The target is a helix-turn-helix domain-containing protein from Clavibacter, possibly just one domain of it: MEKSELLSMKKAAQRLHRTERTIQRWINEDGMRFIWKGGRKMIRLDDLLLHYRRNLLANPSRGRAPSATR

The starting design is a 92-residue minibinder: SEEEIRRHARTLRYLMRKYGISKEDLEREMMRAVDVQNRANTEKEFMRKLRRVLRKLGIRDEREVKLVAEVLEAYGGQKRAFRRLVRRVVSQ

Backbone model:
Amino acid sequence: MEKSELLSMKKAAQRLHRTERTIQRWINEDGMRFIWKGGRKMIRLDDLLLHYRRNLLANPSRGRAPSATR
Amino acid sequence: SEEEIRRHARTLRYLMRKYGISKEDLEREMMRAVDVQNRANTEKEFMRKLRRVLRKLGIRDEREVKLVAEVLEAYGGQKRAFRRLVRRVVSQ
């Protein structure tokens, strides 16, 4: 079973062409899970893509192709 | 897992009993602790602010602060799931 990649806040934002502020909002308001690693917030790719998909469904006019293929 | 939830509940119940923390104070300060975790930019900031929250409950022992931090980290900032844990603890 393959583990989902861990991404920093910056890399999570870059992966989806979003801002770090948006990623922080998903943590604060949408319940996106994170962990602490090396003193920094890290987000599993699976969790990130789940919230990205939910955001797209809630805001269909905002569709950008994600850089992640999984 | 249900076993992890029970362990976390036992940890919080133990501290509540040890320090004589009211149900209201526990719920208020634990939900504040989640907010601190979610808003902190670094783990150092999180721990510093968590210590302030726990001091209001009388908790100053660093080992106990770390136990609370571990519970919060297990929930990964997920406010609704953590609220359910806290309400389970205070409903006793």
């Amino acid at each position: 079973m393959e583990k989902s990649e861990l991404l920093s806040m910056k890399k999570a934002a870059q992966r989806l062409h979003r801002t770090e502020r948006t990623i922080q909002r998903w943590i604060n308001e949408d319940g996106m899970r994170f962990i602490w690693k090396g003193g920094r917030k890290m987000i599993r790719l699976d969790d990130l893509l789940l919230h990205y998909r939910r955001n797209l469904l809630a805001n269909p006019s905002r569709g950008r192709a994600p850089s992640a293929t999984r | 897992s249900e076993e992890e939830i029970r362990r976390h509940a036992r940890t919080l119940r133990y501290l509540m009993r040890k320090y004589g923390i009211s149900k209201e104070d526990l719920e208020r300060e634990m939900m504040r602790a989640v907010d601190v975790q979610n808003r902190a930019n670094t783990e150092k900031e999180f721990m510093r602010k968590l210590r302030r929250v726990l001091r209001k409950l009388g908790i100053r022992d660093e080992r106990e602060v770390k136990l609370v931090a571990e519970v919060l980290e297990a929930y990964g900032g997920q406010k609704r799931a953590f609220r359910r844990l806290v309400r389970r603890v205070v409903s006793q």

The site centres on the target's Trp36, in a strand, and Phe34, in the loop before it. The binder's Gln37, Ala40, Glu43, Phe46 and Glu73 gather around Trp36, while its Gly76 makes a backbone-to-backbone hydrogen bond with Phe34. Nearby, the backbone of binder Asn38 bonds to the target's Gln24 and Lys41, and its side of the interface also meets target Ile27.

All structures and effects on binding here are computed, and none is measured. Each variant is built on the best design so far, the incumbent, and compared with it.

## Variant 1: Y14R/Q37V

Binder Tyr14, in helix 1, has no steady contact with the target. Gln37, in helix 2, lies against the target's Phe34 and Trp36. Y14R/Q37V is worth a look, because it is predicted to improve binding, and it becomes the incumbent.

Arg14 also stays clear of the target, and Val37 keeps only Trp36. Elsewhere, binder Gln78 gains a hydrogen bond to target Arg33, and binder Lys79 loses one to the backbone of target Asn28. These contacts don't readily explain the gain, and neither swap can claim it alone.

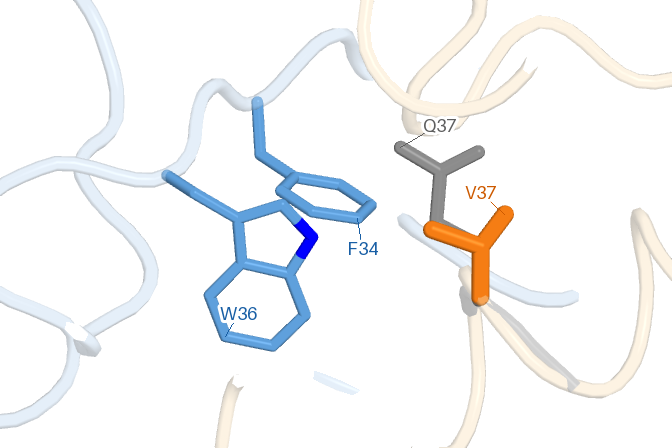
Q37V beside the target's Phe34 and Trp36, with the old side chain gray, the new one orange and target residues blue. Only one of the repeated predictions is pictured each time, with dashes for its possible hydrogen bonds; a bond that most other predictions lack is treated as absent in the text.

## Variant 2: N41R/G76A

Both swaps fall in binder loops. Asn41 only grazes the target's Trp36, and Gly76 bonds through its backbone to the target's Phe34. My guess, from the prediction, is that N41R/G76A strengthens binding greatly. Both swaps are carried forward.

Arg41 is as peripheral as the asparagine was. Ala76 now rests against Phe34, although the backbone bond no longer shows, nor does the bond from binder Gln78 to target Arg33. A methyl group covering part of an aromatic residue is a plausible source of the gain, but this pair cannot prove it.

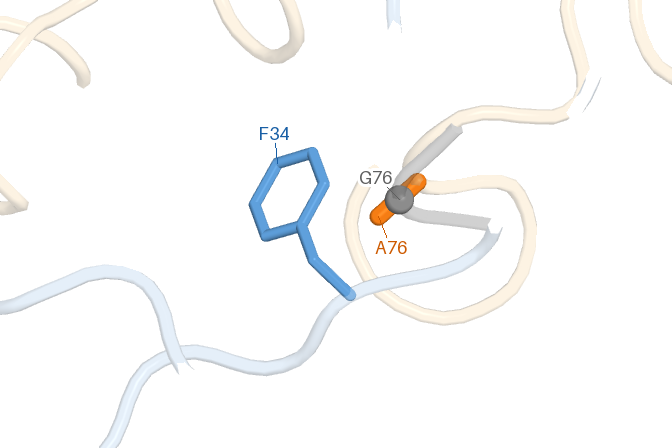
G76A with the target's Phe34.

## Variant 3: F46S/A76I

The binder's Phe46, in helix 3, sits against target Trp36, and its Ala76 against target Phe34. If F46S/A76I is introduced, binding is expected to weaken sharply, so the incumbent stays.

Ser46 and Ile76 keep the same partners, but binder Val37 loses touch with Trp36. Serine offers little nonpolar surface in place of a phenyl ring, and branched isoleucine may crowd a spot that holds alanine. Either could be responsible.

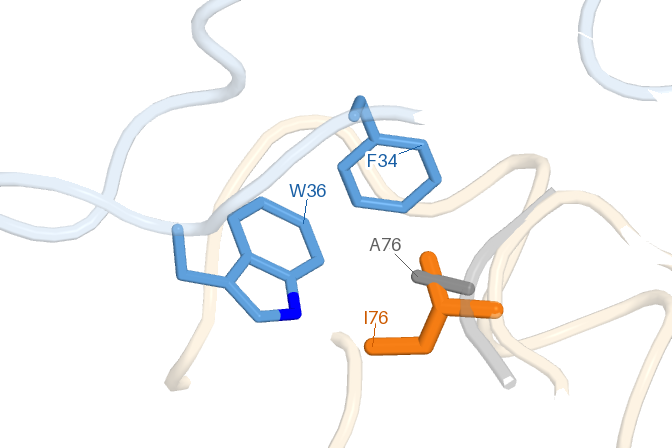
A76I with the target's Phe34 and Trp36.

## Variant 4: R41G/A76G

These swaps remove two binder side chains: Arg41, which brushes target Trp36, and Ala76, which leans on target Phe34. The computed binding outlook is negative, and the incumbent holds.

Gly41 remains at the edge of Trp36. Gly76 recovers the backbone bond to Phe34 but gives up the packing. I suspect the missing methyl, though two new glycines could also loosen the loops.

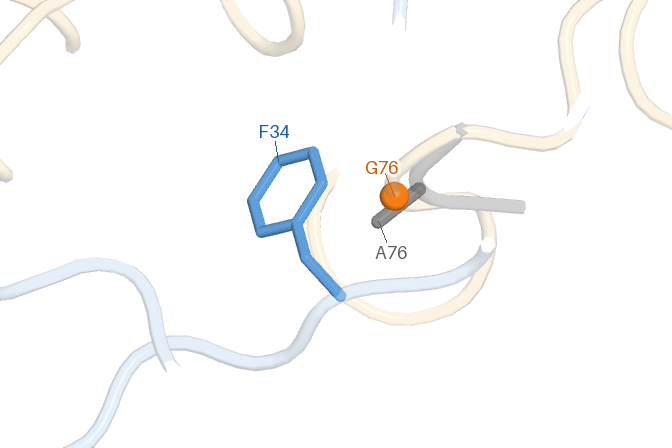
A76G with the target's Phe34.

## Variant 5: E43K

Binder Glu43, in helix 3, touches the target's Trp36 and Gly39 and shares a backbone-to-backbone hydrogen bond with Gly39. E43K is worth a look, because reversing the charge hardly moves predicted binding. The incumbent keeps its glutamate.

Lys43 reproduces all of those contacts. The position probably works through its backbone and the nonpolar stem of its side chain, which both residues supply.

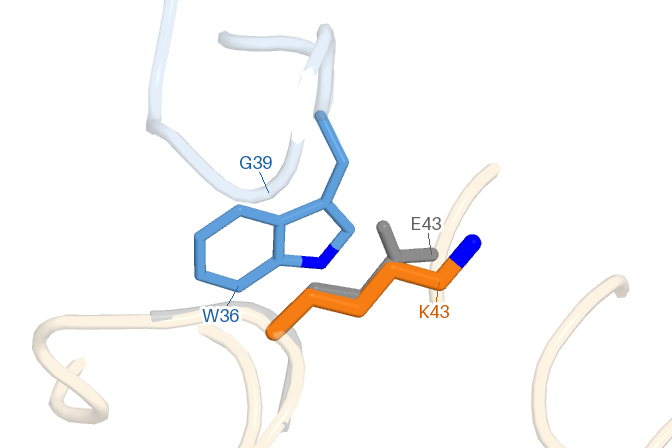
E43K with the target's Trp36 and Gly39.

## Variant 6: T42S/A76L

The binder's loop residue Thr42 skims the target's Trp36 and Gly39, while Ala76 lies on target Phe34. Going by the model, my guess is that T42S/A76L weakens binding severely. Neither swap is kept.

Ser42 makes the same glancing contacts, and Leu76 reaches target Ile35 as well as Phe34. Reaching more of the target need not mean fitting it better. This is the second bulky residue at 76 in a poorly performing pair, which suggests limited room, though the serine may contribute.

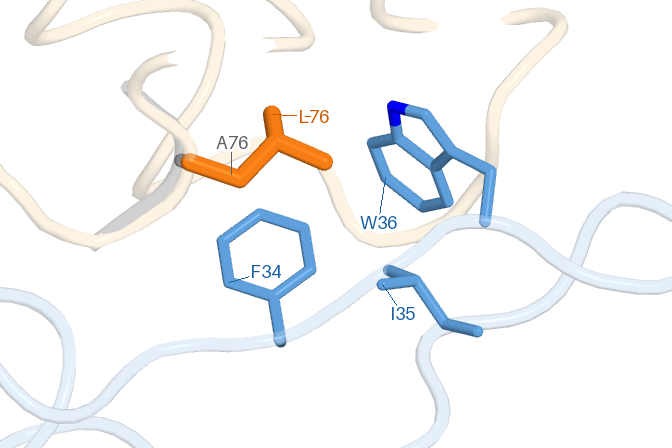
A76L with the target's Phe34, Ile35 and Trp36.

## Variant 7: V37Q

Binder Val37 touches only the target's Trp36, and this swap restores the starting residue. If V37Q is introduced, binding is predicted to improve, and this becomes the incumbent.

Gln37 spans the target's Phe34 and Trp36 and now hydrogen-bonds to Trp36 too. Its greater length and polar amide probably suit a place where valine can offer only a short greasy surface. The first variant's gain may therefore have come from Y14R, although the binder has changed in between.

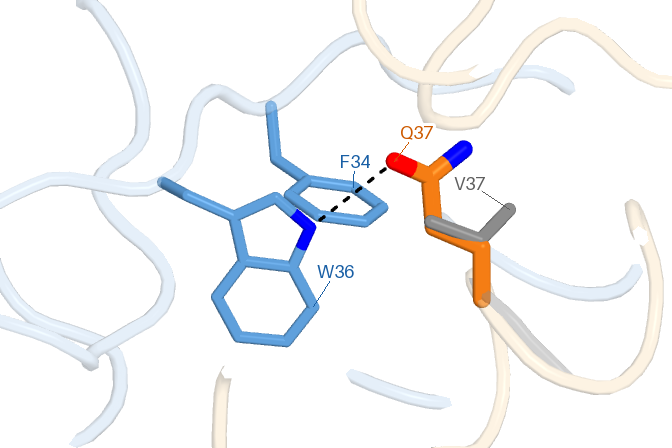
V37Q with the target's Phe34 and Trp36.

## Variant 8: F46I

Binder Phe46 sets its ring against the target's Trp36. The predicted outlook for F46I is strongly negative, so phenylalanine stays.

Ile46 still touches Trp36, but binder Gln37 loses contact with target Phe34. Being hydrophobic is apparently not enough. The flat ring may both fit the tryptophan and support neighbouring helix 2, which would agree with position 37 also losing a contact in the Ser46 variant.

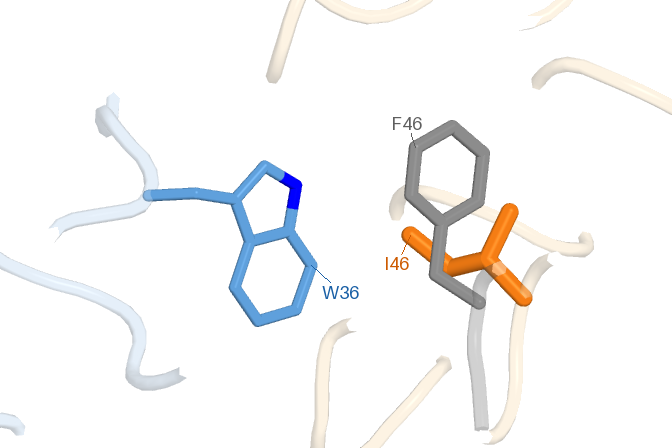
F46I with the target's Trp36.

## Variant 9: E43I/A74G

Binder Glu43 contacts the target's Trp36 and Gly39, and Ala74, in helix 4, bonds through its backbone to target Arg33. E43I/A74G is worth a look, because predicted binding stays about where it was. The incumbent is retained.

Ile43 keeps the packing and the backbone bond to Gly39, as lysine did, while Gly74 has no steady target contact. Unless the two effects cancel, 43 tolerates quite different side chains and the bond from 74 counts for little.

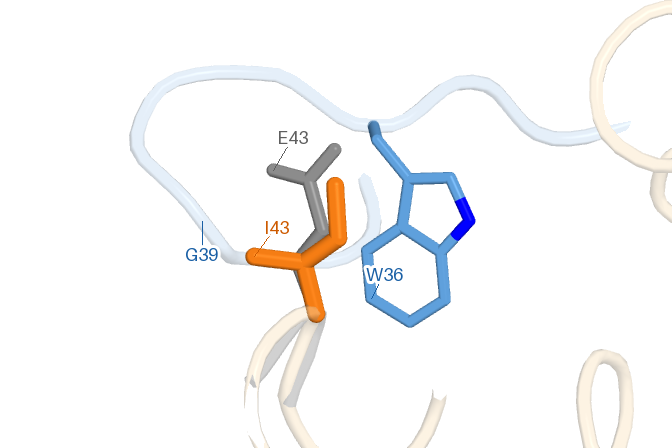
E43I with the target's Trp36 and Gly39.

## Variant 10: A74T

Here binder Ala74, with its backbone bond to target Arg33, changes alone. My guess from the calculation is that A74T leaves binding essentially unchanged, and it is not adopted.

Thr74, like glycine, makes no lasting contact with the target. The bond to Arg33 looks dispensable, perhaps because water can readily replace it.

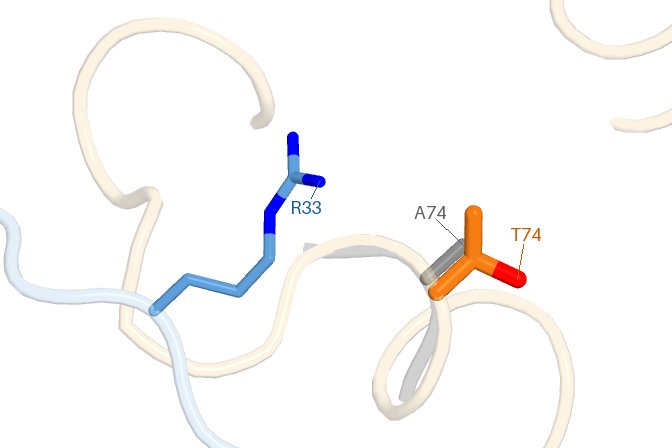
A74T with the target's Arg33.

## Variant 11: Q37W

Binder Gln37 lies across the target's Phe34 and Trp36 and hydrogen-bonds to the latter. If Q37W is introduced, binding is expected to weaken drastically. The incumbent stands.

The variant cannot be placed on the target with confidence, so there are no new contacts to trust. An aromatic beside two aromatics sounds attractive, but a rigid indole may be too large for a space that accepts glutamine or valine.

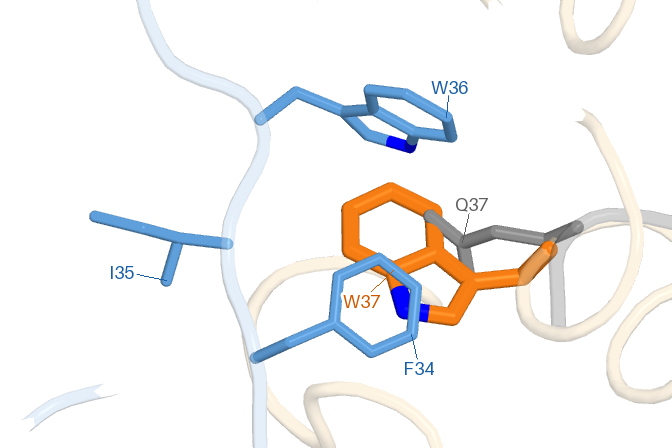
Q37W with the target's Phe34, Ile35 and Trp36.

## Variant 12: A76G

In this incumbent, binder Ala76 both rests on target Phe34 and makes the backbone-to-backbone bond with it. The modelled outlook for A76G is strongly negative, and alanine stays.

Gly76 keeps the bond and loses the packing. This single swap isolates the methyl group, which probably fills a small gap against Phe34 and may also steady the loop. It supports G76A as a contributor to the second variant's gain.

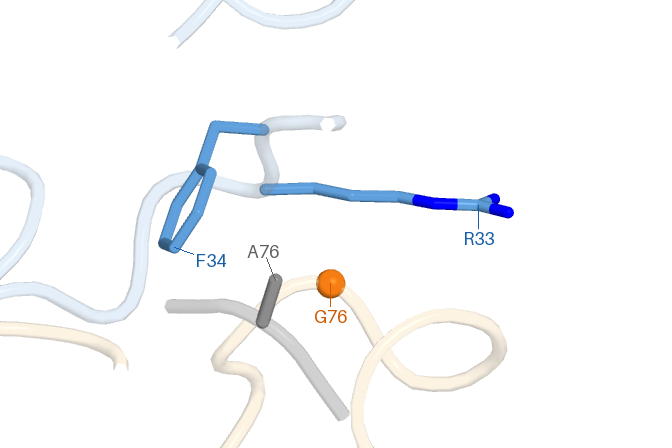
A76G with the target's Arg33 and Phe34.

## Variant 13: Q37K/A76E

Binder Gln37 and Ala76 both touch and hydrogen-bond to the target's aromatic pair, Gln37 bonding to Trp36 and Ala76 to Phe34. Q37K/A76E is worth a look, because it is predicted to impair binding. It does not replace the incumbent.

Lys37 keeps Phe34 but loses Trp36 altogether. Glu76 retains the backbone bond, shifts its packing to the target's Arg33 and Ile35, and forms salt bridges with target Arg33 and Arg44. Binder Glu73 also gains a bond to the Trp36 backbone. These polar gains seem not to repay the lost aromatic contacts, though the blame cannot be divided between the swaps.

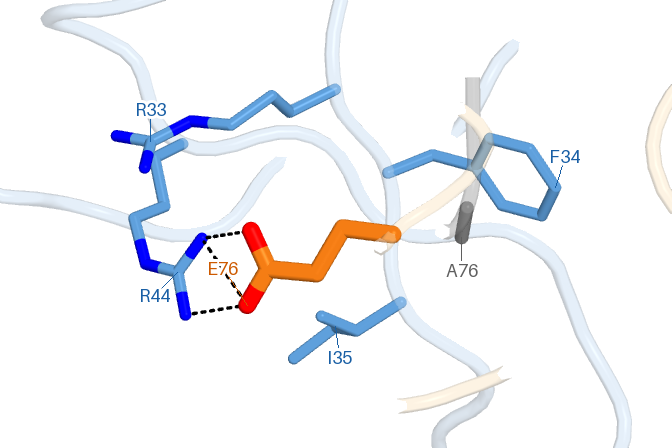
A76E with the target's Arg33, Phe34, Ile35 and Arg44.

## Variant 14: G77P

The binder's loop residue Gly77 lightly touches the target's Ile27 and the stretch from Gly31 to Phe34. My guess, following the model, is that G77P weakens binding badly, so glycine is kept.

No reliable bound arrangement emerges. Glycine can take backbone angles that proline cannot, and the ring needs extra room. Either constraint could disturb the loop that presents Ala76.

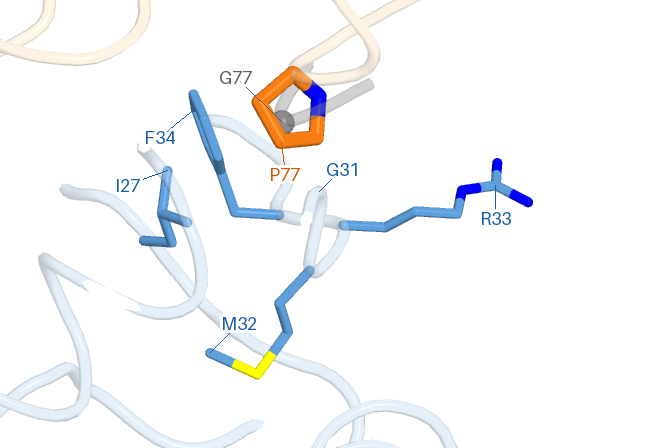
G77P with the target's Ile27, Gly31, Met32, Arg33 and Phe34.

## Variant 15: L26M/A76G

Binder Leu26, in helix 2, has no steady target contact, whereas Ala76 both touches and bonds to target Phe34. If L26M/A76G is introduced, predicted binding falls steeply. Both swaps are dropped.

Met26 stays away from the target, and Gly76 again keeps only the backbone bond. A76G alone gave a similarly large predicted loss, so there is no need to blame the methionine.

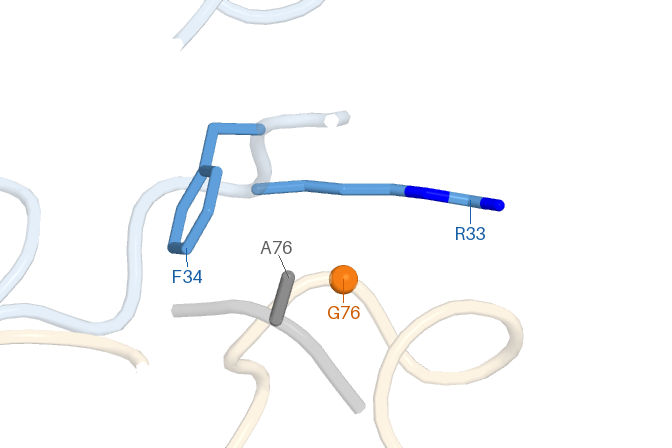
A76G with the target's Arg33 and Phe34.

## Variant 16: A76P

Binder Ala76 meets target Phe34 through both packing and a backbone bond. The computed outlook for A76P is strongly negative, and the incumbent remains.

Pro76 contacts the target's Arg33 and Phe34, but the hydrogen bond is gone. Proline has no amide hydrogen to donate and restricts the backbone, either of which could explain this. Here glycine keeps the bond and proline keeps the packing, while alanine supplies both.

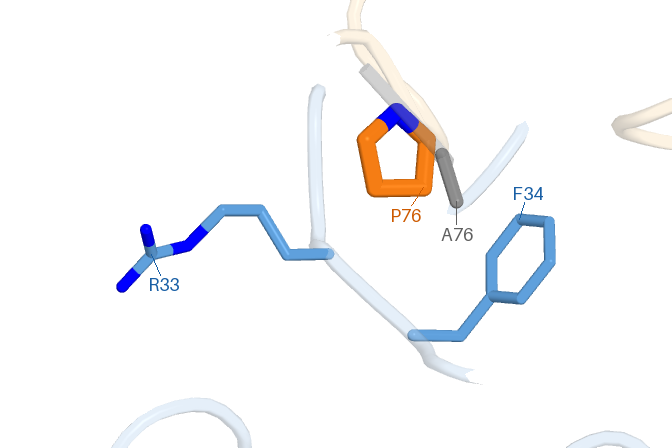
A76P with the target's Arg33 and Phe34.

## What the target wants

The best design is variant 7, which carries Y14R, N41R and G76A and is predicted to bind far better than the start, with a confidently modelled interface: SEEEIRRHARTLRRLMRKYGISKEDLEREMMRAVDVQNRARTEKEFMRKLRRVLRKLGIRDEREVKLVAEVLEAYAGQKRAFRRLVRRVVSQ

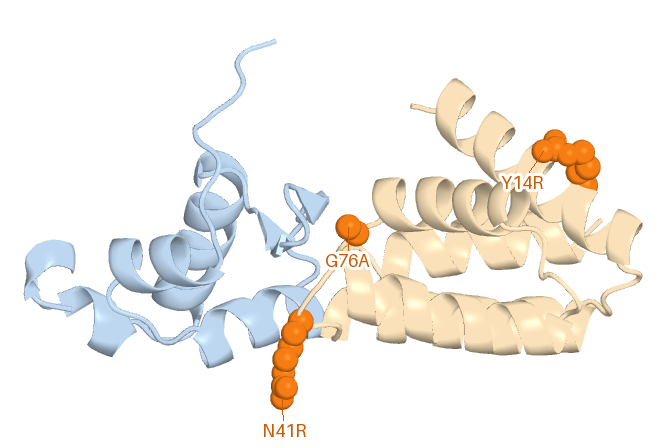
The whole final complex, with the target pale blue, the binder pale orange and the side chains that differ from the start as orange spheres.

The predictions favor a close fit around the target's Phe34 and Trp36. On the binder, that means glutamine at 37 to span both and hydrogen-bond to Trp36, phenylalanine at 46 against Trp36, and alanine at 76 to rest on Phe34 while bonding to its backbone. Glycine is the safer choice at 77, though only proline was tried there.

Binder Asn38 and Ala40 add backbone bonds to target Lys41, and Asn38 to Gln24 as well, but neither was varied. Positions 43 and 74 look tolerant. Arg14 and Arg41 arrived in favorable pairs, and their own contributions are unknown.

The predictions argue against tryptophan at 37, losing the ring at 46, glycine or proline at 76, and proline at 77. Larger residues at 76 also fared poorly, though always alongside another swap, and even new salt bridges did not rescue a variant that gave up contacts with the target's two aromatics.